Client: The site on this target, the toxin component of a bacterial toxin-antitoxin system, poses a mixed chemical problem. Greasy side chains on its strands lie among charged groups and polar loops, so a binder has to cover the former while finding partners for the latter.

The target is: MEKGTPHCKLPVVKDLVRVGQVRATASAYSGARELGINDLAGMCAVVLALTPADFYKSMTTHANHRIWQDVYHARTAIGDQVYLKLTVIDDVLIVSFKEL

My starting minibinder is: SEEPRESAELLYEIYYDRALKHGIILFFWFEKDGIYYFAFLSDKGDEILPVTEFDEKYGEMLLN

Computed backbone of the complex, before any changes:
Amino acid sequence: MEKGTPHCKLPVVKDLVRVGQVRATASAYSGARELGINDLAGMCAVVLALTPADFYKSMTTHANHRIWQDVYHARTAIGDQVYLKLTVIDDVLIVSFKEL
Amino acid sequence: SEEPRESAELLYEIYYDRALKHGIILFFWFEKDGIYYFAFLSDKGDEILPVTEFDEKYGEMLLN
Repeated sequence: MEKGTPHCKLPVVKDLVRVGQVRATASAYSGARELGINDLAGMCAVVLALTPADFYKSMTTHANHRIWQDVYHARTAIGDQVYLKLTVIDDVLIVSFKEL
Repeated sequence: SEEPRESAELLYEIYYDRALKHGIILFFWFEKDGIYYFAFLSDKGDEILPVTEFDEKYGEMLLN
């Protein structure tokens, strides 16, 4: 399932990231490394630079229709375009972080 | 495809601590022939289920 509005408000996402309530999956780390970003702090810097205009879609997975994930088209500090997918359950979980 | 792997990783991260509160220990996920599985301990002992079947059985309980 997909929708055209964020499931979690971007200011809420950023507040959680600022207080360190954030994790990333192995796939997110792998994609970030391919973009020259080698740690969680680097991925968080991209999240903190997001604007509402960067929002692309919200989606569930085939495996779980109850969990919404927000997708952003972001940019790194050096200008690479990023497919960034995250969810908020207890904290921010960065699910995808890869070249767009 | 990256989406089934990302789903397994997502659900493992979300469900791990919540499952513990219900007496379920998620050991790990693995892939076999394009299908992703959880290996876990329940009151029935060690079990293996496709991630989709685990989610159908436990997902509502673990998210609530």

Consultant: All structures and binding effects discussed here are computed predictions, not experimental measurements. Each mutant is made from, and compared with, the best design so far, which I call the template.

Client: What does E6D do in the binder's first helix?

Consultant: It is predicted to weaken binding greatly. Glu6 forms a salt bridge with target Lys85 and a hydrogen bond with target Ser96, whereas the mutant cannot be placed reliably. Aspartate keeps the charge but is a carbon shorter, so reach probably matters.

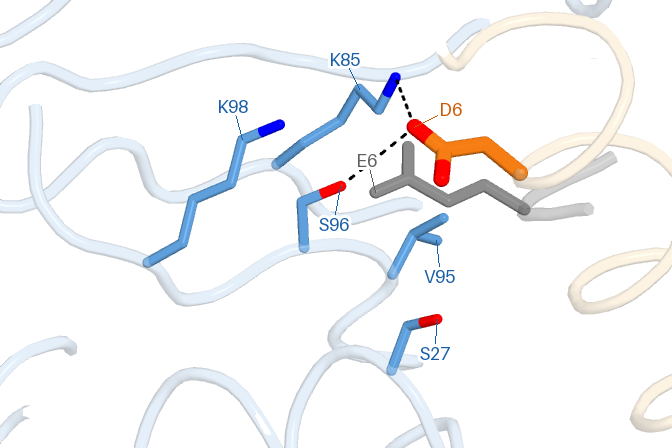
E6D is shown with the old side chain gray, the new one orange and target residues, including Lys85, Ser96 and Lys98, blue. Throughout, dashed lines are the polar contacts of just the one model drawn; some don't hold up in repeat predictions, and the text doesn't count them.

Client: And E13Y, further along that helix?

Consultant: Predicted affinity rises, and this becomes the template. Glu13's salt bridge to target Arg23 goes, while its backbone hydrogen bond there and its contact with target Leu93 remain. Tyr13 also rests against target Thr25 and hydrogen-bonds to the backbone of target Ala26. Covering this patch seems worth more than pairing the charge.

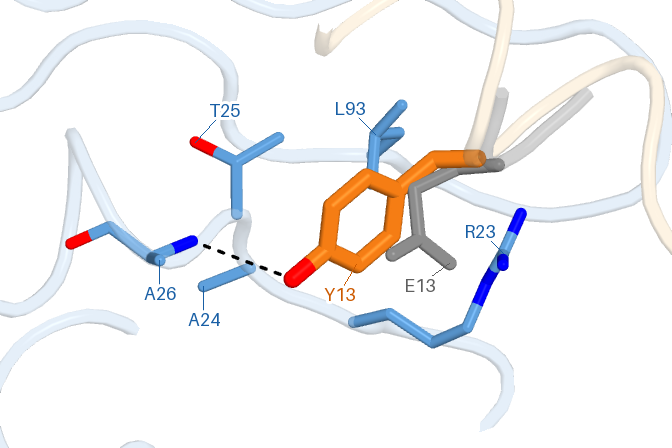
E13Y is shown with target Arg23, Thr25, Ala26 and Leu93.

Client: What about E9Y, a turn earlier?

Consultant: That mutant is far less likely to bind, by the model. Glu9 hydrogen-bonds to target Thr25 and Ser27, including the latter's backbone, and with tyrosine no dependable complex emerges. A compact carboxylate probably gathers those donors in a way a phenol cannot.

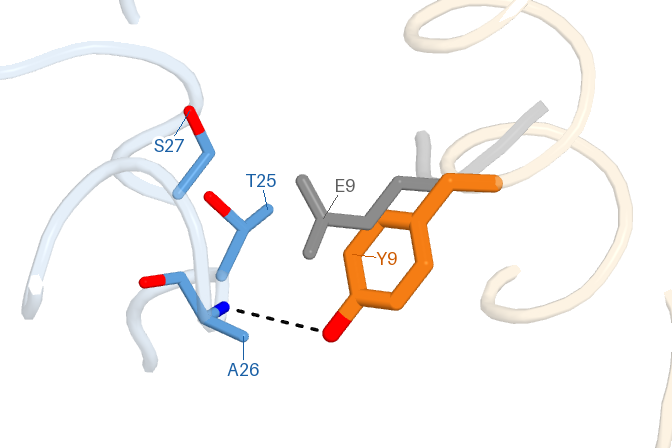
E9Y appears beside target Thr25, Ala26 and Ser27.

Client: Suppose the first helix takes S7L, L10Y and Y15H together.

Consultant: Predicted affinity falls sharply. In the template, Ser7 grazes target Thr61 and Ala63, Leu10 meets target Gln69, and Tyr15 hydrogen-bonds to target Asn64. The mutant's placement is uncertain, and no single edit can be blamed.

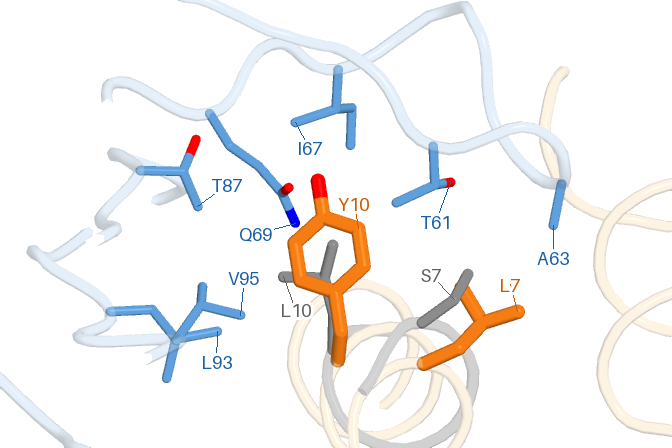
L10Y and S7L are drawn with target Thr61, Ala63, Gln69 and Val95.

Client: How does D55S fare, in the second helix?

Consultant: It is expected to enhance affinity, and joins Tyr13 in the template. Asp55 hydrogen-bonds to target Asn64 and pairs with target Arg66; Ser55 instead bonds to the backbone of target Ala63. Binder Ser7 now reaches that backbone too, and binder Leu11 settles against target Thr61 and Ala63. The smaller side chain may let this target loop sit closer.

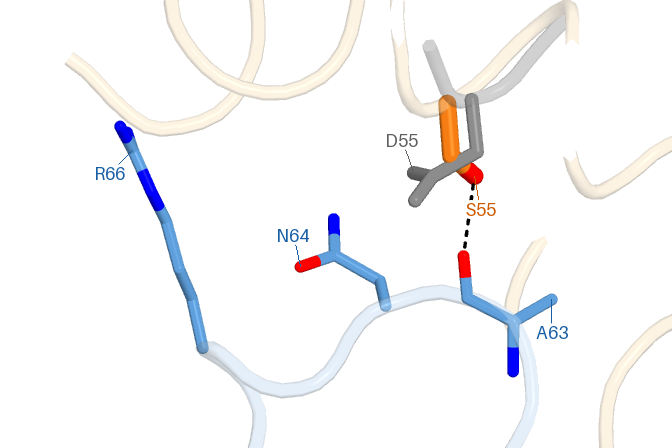
D55S is shown near target Ala63, Asn64 and Arg66.

Client: What happens with Y15H alone?

Consultant: It is predicted to be very damaging. Tyr15's hydrogen bond to target Asn64 dwindles to a glancing contact, and binder Leu10 leaves target Val95. Histidine is probably too short to span the gap, and new polar contacts earlier in the helix do not compensate.

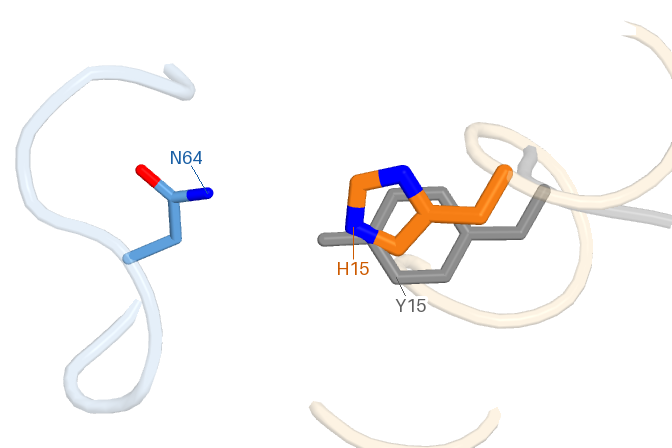
Y15H is drawn with target Asn64.

Client: And Y13F, which removes a hydroxyl?

Consultant: That is predicted to be tolerated, with essentially no change, so the template keeps tyrosine. Phe13 loses Tyr13's hydrogen bonds but lies against target Arg23, Thr25 and Leu93. The ring appears to be the useful part.

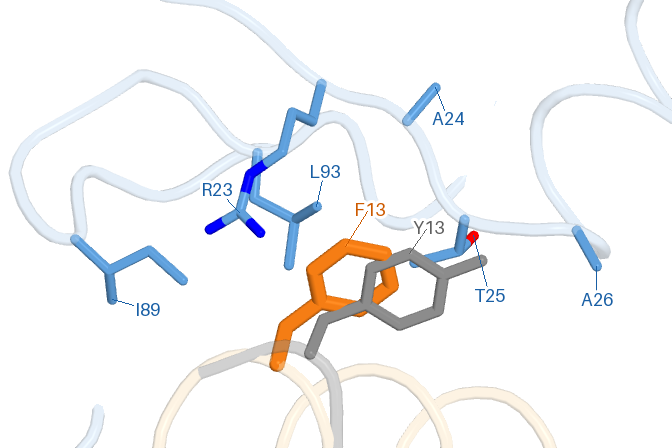
Y13F appears among target Arg23, Thr25, Ala26 and Leu93.

Client: What comes of P4Y, S7Y and R18K, all in the first helix?

Consultant: They are expected to reduce affinity greatly. Pro4 and Ser7 both touch target His62, whereas Tyr4 finds no lasting partner and Tyr7 lies on target Ala63 and Asn64 without serine's hydrogen bond. Binder Leu11 loses its contacts with that loop, perhaps displaced by Tyr7. Lys18 preserves the salt bridge to target Asp90.

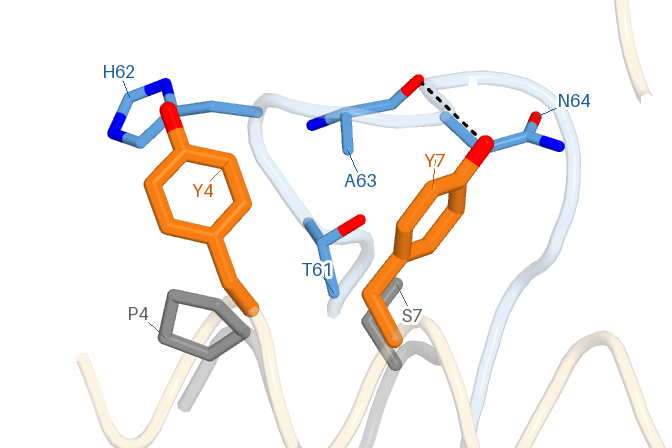
S7Y and P4Y are shown along target Thr61, His62, Ala63 and Asn64.

Client: How about S7T and L10Y, with E60S in the second helix?

Consultant: This mutant is less likely to bind, by the model. Thr7 only skims the target loop, and Ser60 replaces a salt bridge to target Arg66 with a hydrogen bond. Tyr10 keeps leucine's partners, target Thr61 and Val95, and adds Ile67 and Gln69, but binder Leu11 loses its loop contacts. The edits' separate shares are unclear.

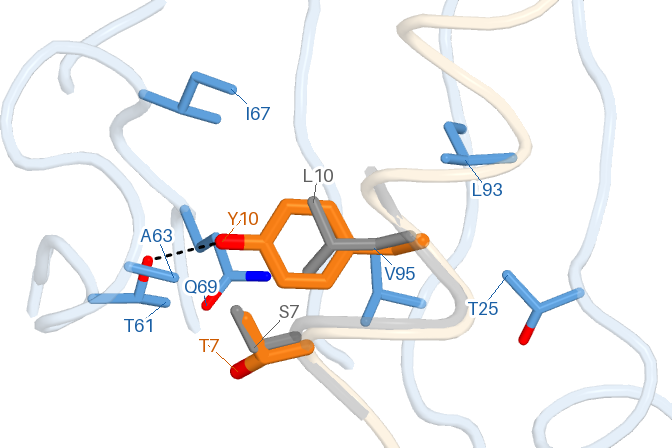
L10Y and S7T are drawn with target Thr61, Ala63, Ile67, Gln69 and Val95.

Client: What of E2Q, E9I and R18K in the first helix?

Consultant: Predicted affinity falls steeply. Gln2 trades target His62 for hydrogen bonds to Thr61 and Gln69, and Lys18 still pairs with target Asp90. Ile9, however, loses Glu9's whole network around target Ala26 and Ser27, and binder Glu6 releases target Ser96. Given E9Y, I suspect position 9 most.

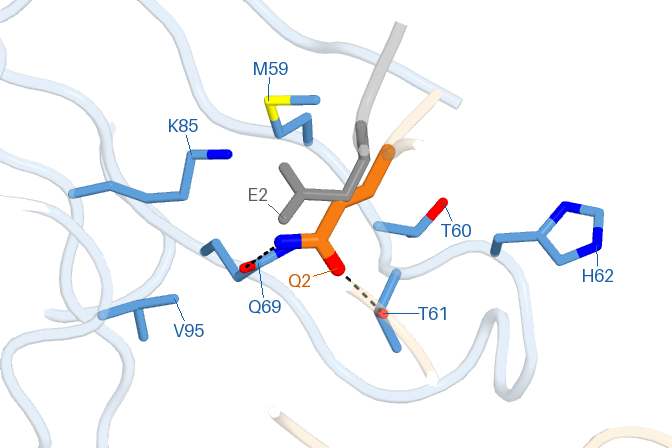
E2Q is shown near target Thr61, His62 and Gln69.

Client: And L10Q, L11Q and E60T?

Consultant: Together they are predicted to weaken binding severely. The template's leucines cover target Thr61, Ala63, Asn64 and Val95, and its Glu60 pairs with target Arg66, but the mutant has no trustworthy bound arrangement. Burying polar amides in place of leucines is a plausible cost.

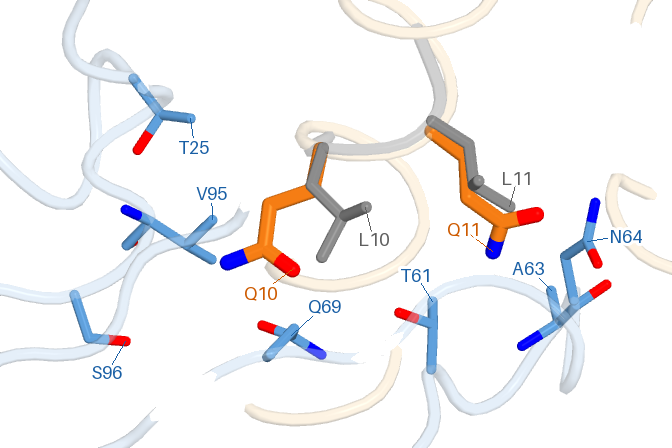
L10Q and L11Q are laid onto the template's pose beside target Thr61, Ala63, Asn64 and Val95.

Client: What if L10I comes with E60K and L63F in the second helix?

Consultant: That combination is expected to reduce affinity. Ile10 retains target Val95 but loses Thr61, while Phe63 retains target Ile67 and exchanges Arg66 for Ile89. Lys60 gives up the salt bridge to target Arg66 and holds nothing consistently. Either the charge reversal or the altered packing could be responsible.

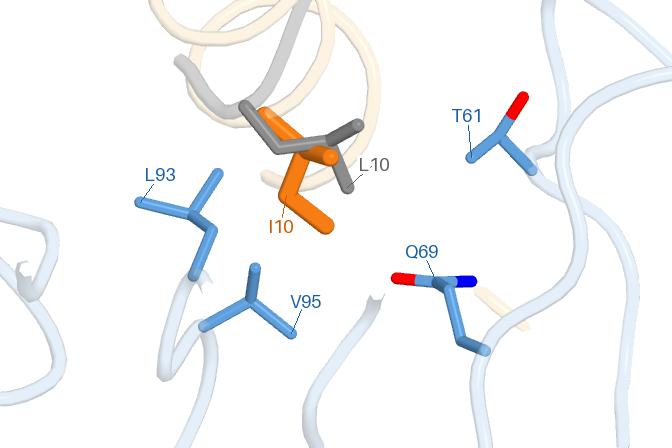
L10I appears with target Thr61, Gln69, Leu93 and Val95.

Client: How do Y13R, R18Y and E60T perform?

Consultant: By the model, this mutant is much less likely to bind. Arg13 still touches target Leu93, but replaces the ring with a positive charge near target Arg23. Tyr18 loses the salt bridge to target Asp90, and Thr60 hydrogen-bonds to target Arg66 without pairing its charge. Each edit plausibly worsens the electrostatic match.

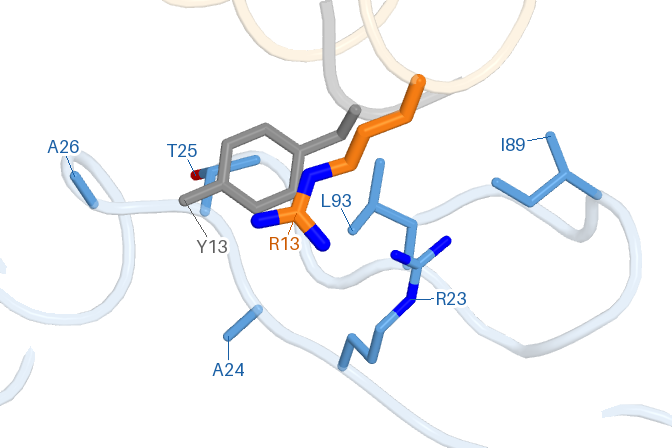
Y13R is shown beside target Arg23, Thr25 and Leu93.

Client: What does L11Y do alone, in the middle of the first helix?

Consultant: It is predicted to be highly damaging. Tyr11 keeps leucine's contacts with target Thr61, Ala63 and Asn64, adds hydrogen bonds there and reaches target Ile67. Meanwhile binder Ser7 and Tyr13 lose hydrogen bonds, and binder Leu10 leaves target Val95. The larger ring may lever the helix out of position.

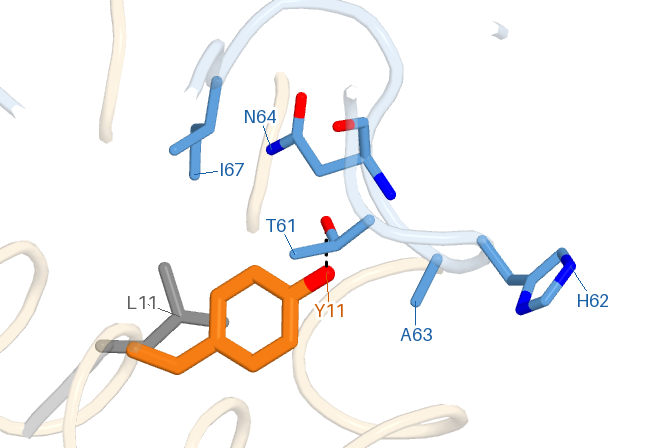
L11Y is drawn with target Thr61, Ala63, Asn64 and Ile67.

Client: And P4L with S7Y and R18K?

Consultant: Predicted affinity falls a long way. Leu4 loses proline's contact with target His62, and here Lys18 fails to hold target Asp90. Tyr7 leans on target Thr61 and Ala63 without serine's hydrogen bond, while binder Leu11 loses those same partners. Tyr7 is a suspect, though not isolated.

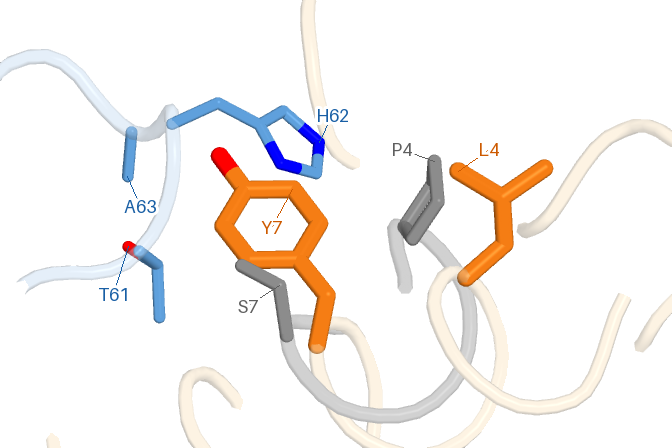
S7Y and P4L appear beside target Thr61, His62 and Ala63.

Client: What about S7F by itself?

Consultant: It is predicted to weaken binding greatly. Phe7 gives up target His62 and the hydrogen bond to the Ala63 backbone, lying across target Thr61 and Ala63, and binder Leu11 loses its loop contacts. A ring here seems a poor match for this polar loop, which would also fit the Tyr7 mutants.

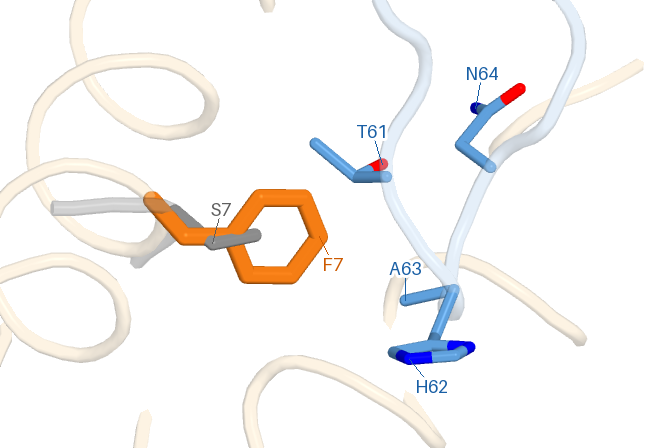
S7F is shown with target Thr61, His62, Ala63 and Asn64.

Client: And P4L and S7E, with E47Q in the third strand?

Consultant: These are predicted to strengthen binding, and all enter the template. Leu4 touches target His62 as proline does. Glu7 exchanges serine's bond to target Ala63 for hydrogen bonds to the backbone and side chain of target His62, and binder Glu6 gains a salt bridge to target Lys98. Position 47 has no stable contact before or after. Glu7 is the likeliest contributor, but is not isolated. Binder Leu11 loses its contacts with target Thr61, Ala63 and Asn64 here too, so that loss alone cannot explain the earlier setbacks.

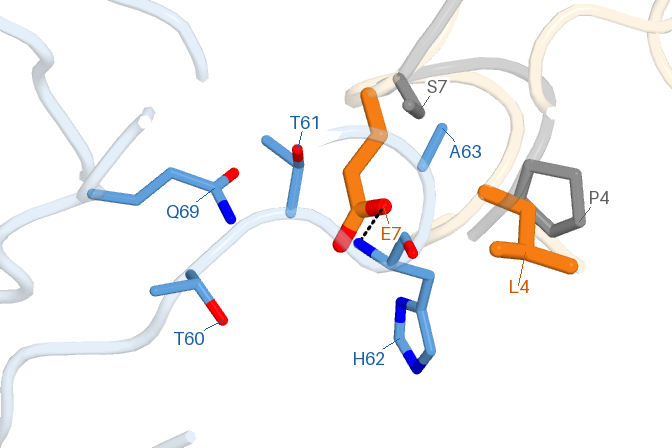
S7E and P4L are drawn with target Thr61, His62 and Ala63.

Client: Which design is best overall?

Consultant: This template, carrying P4L, S7E, E13Y, E47Q and D55S. Its predicted affinity is far above the start's, and its interface is modelled with confidence.

Its sequence is: SEELREEAELLYYIYYDRALKHGIILFFWFEKDGIYYFAFLSDKGDQILPVTEFSEKYGEMLLN

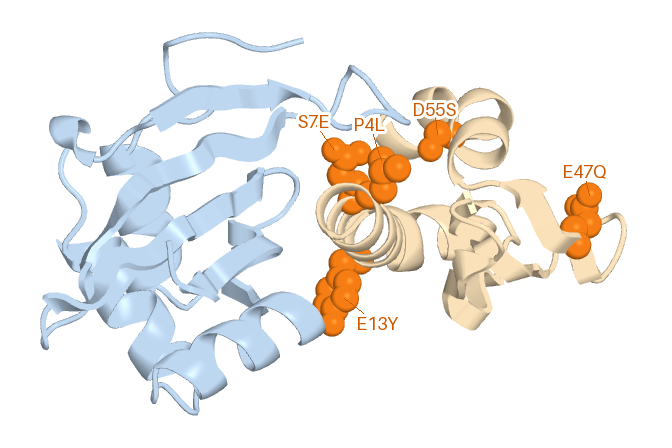
The whole final complex shows the target in pale blue and the binder in pale orange, with side chains that differ from the start as orange spheres.

Client: So what does this target want from a binder?

Consultant: The predictions favor a first helix with a hydrophobic centre. Binder Leu10, Leu11 and Ile14 cover target Val95, Ile67 and Ile89, and tyrosine or phenylalanine at 13 covers target Thr25 and Leu93.

Around that centre they favor polar side chains with enough reach: Glu6 for target Lys85 and Lys98, Glu9 for target Thr25 through Ser27, Tyr15 for target Asn64, and probably Glu7 for target His62 and Arg18 for target Asp90. In the second helix, serine is preferred to aspartate at 55, beside target Ala63.

They disfavor shortening binder residues 6 or 15 and putting aromatic rings at 7, 9 or 11, even when the ring adds contacts. On the evidence of combined edits only, they also argue against replacing binder Leu10 or setting a positive charge beside target Arg23.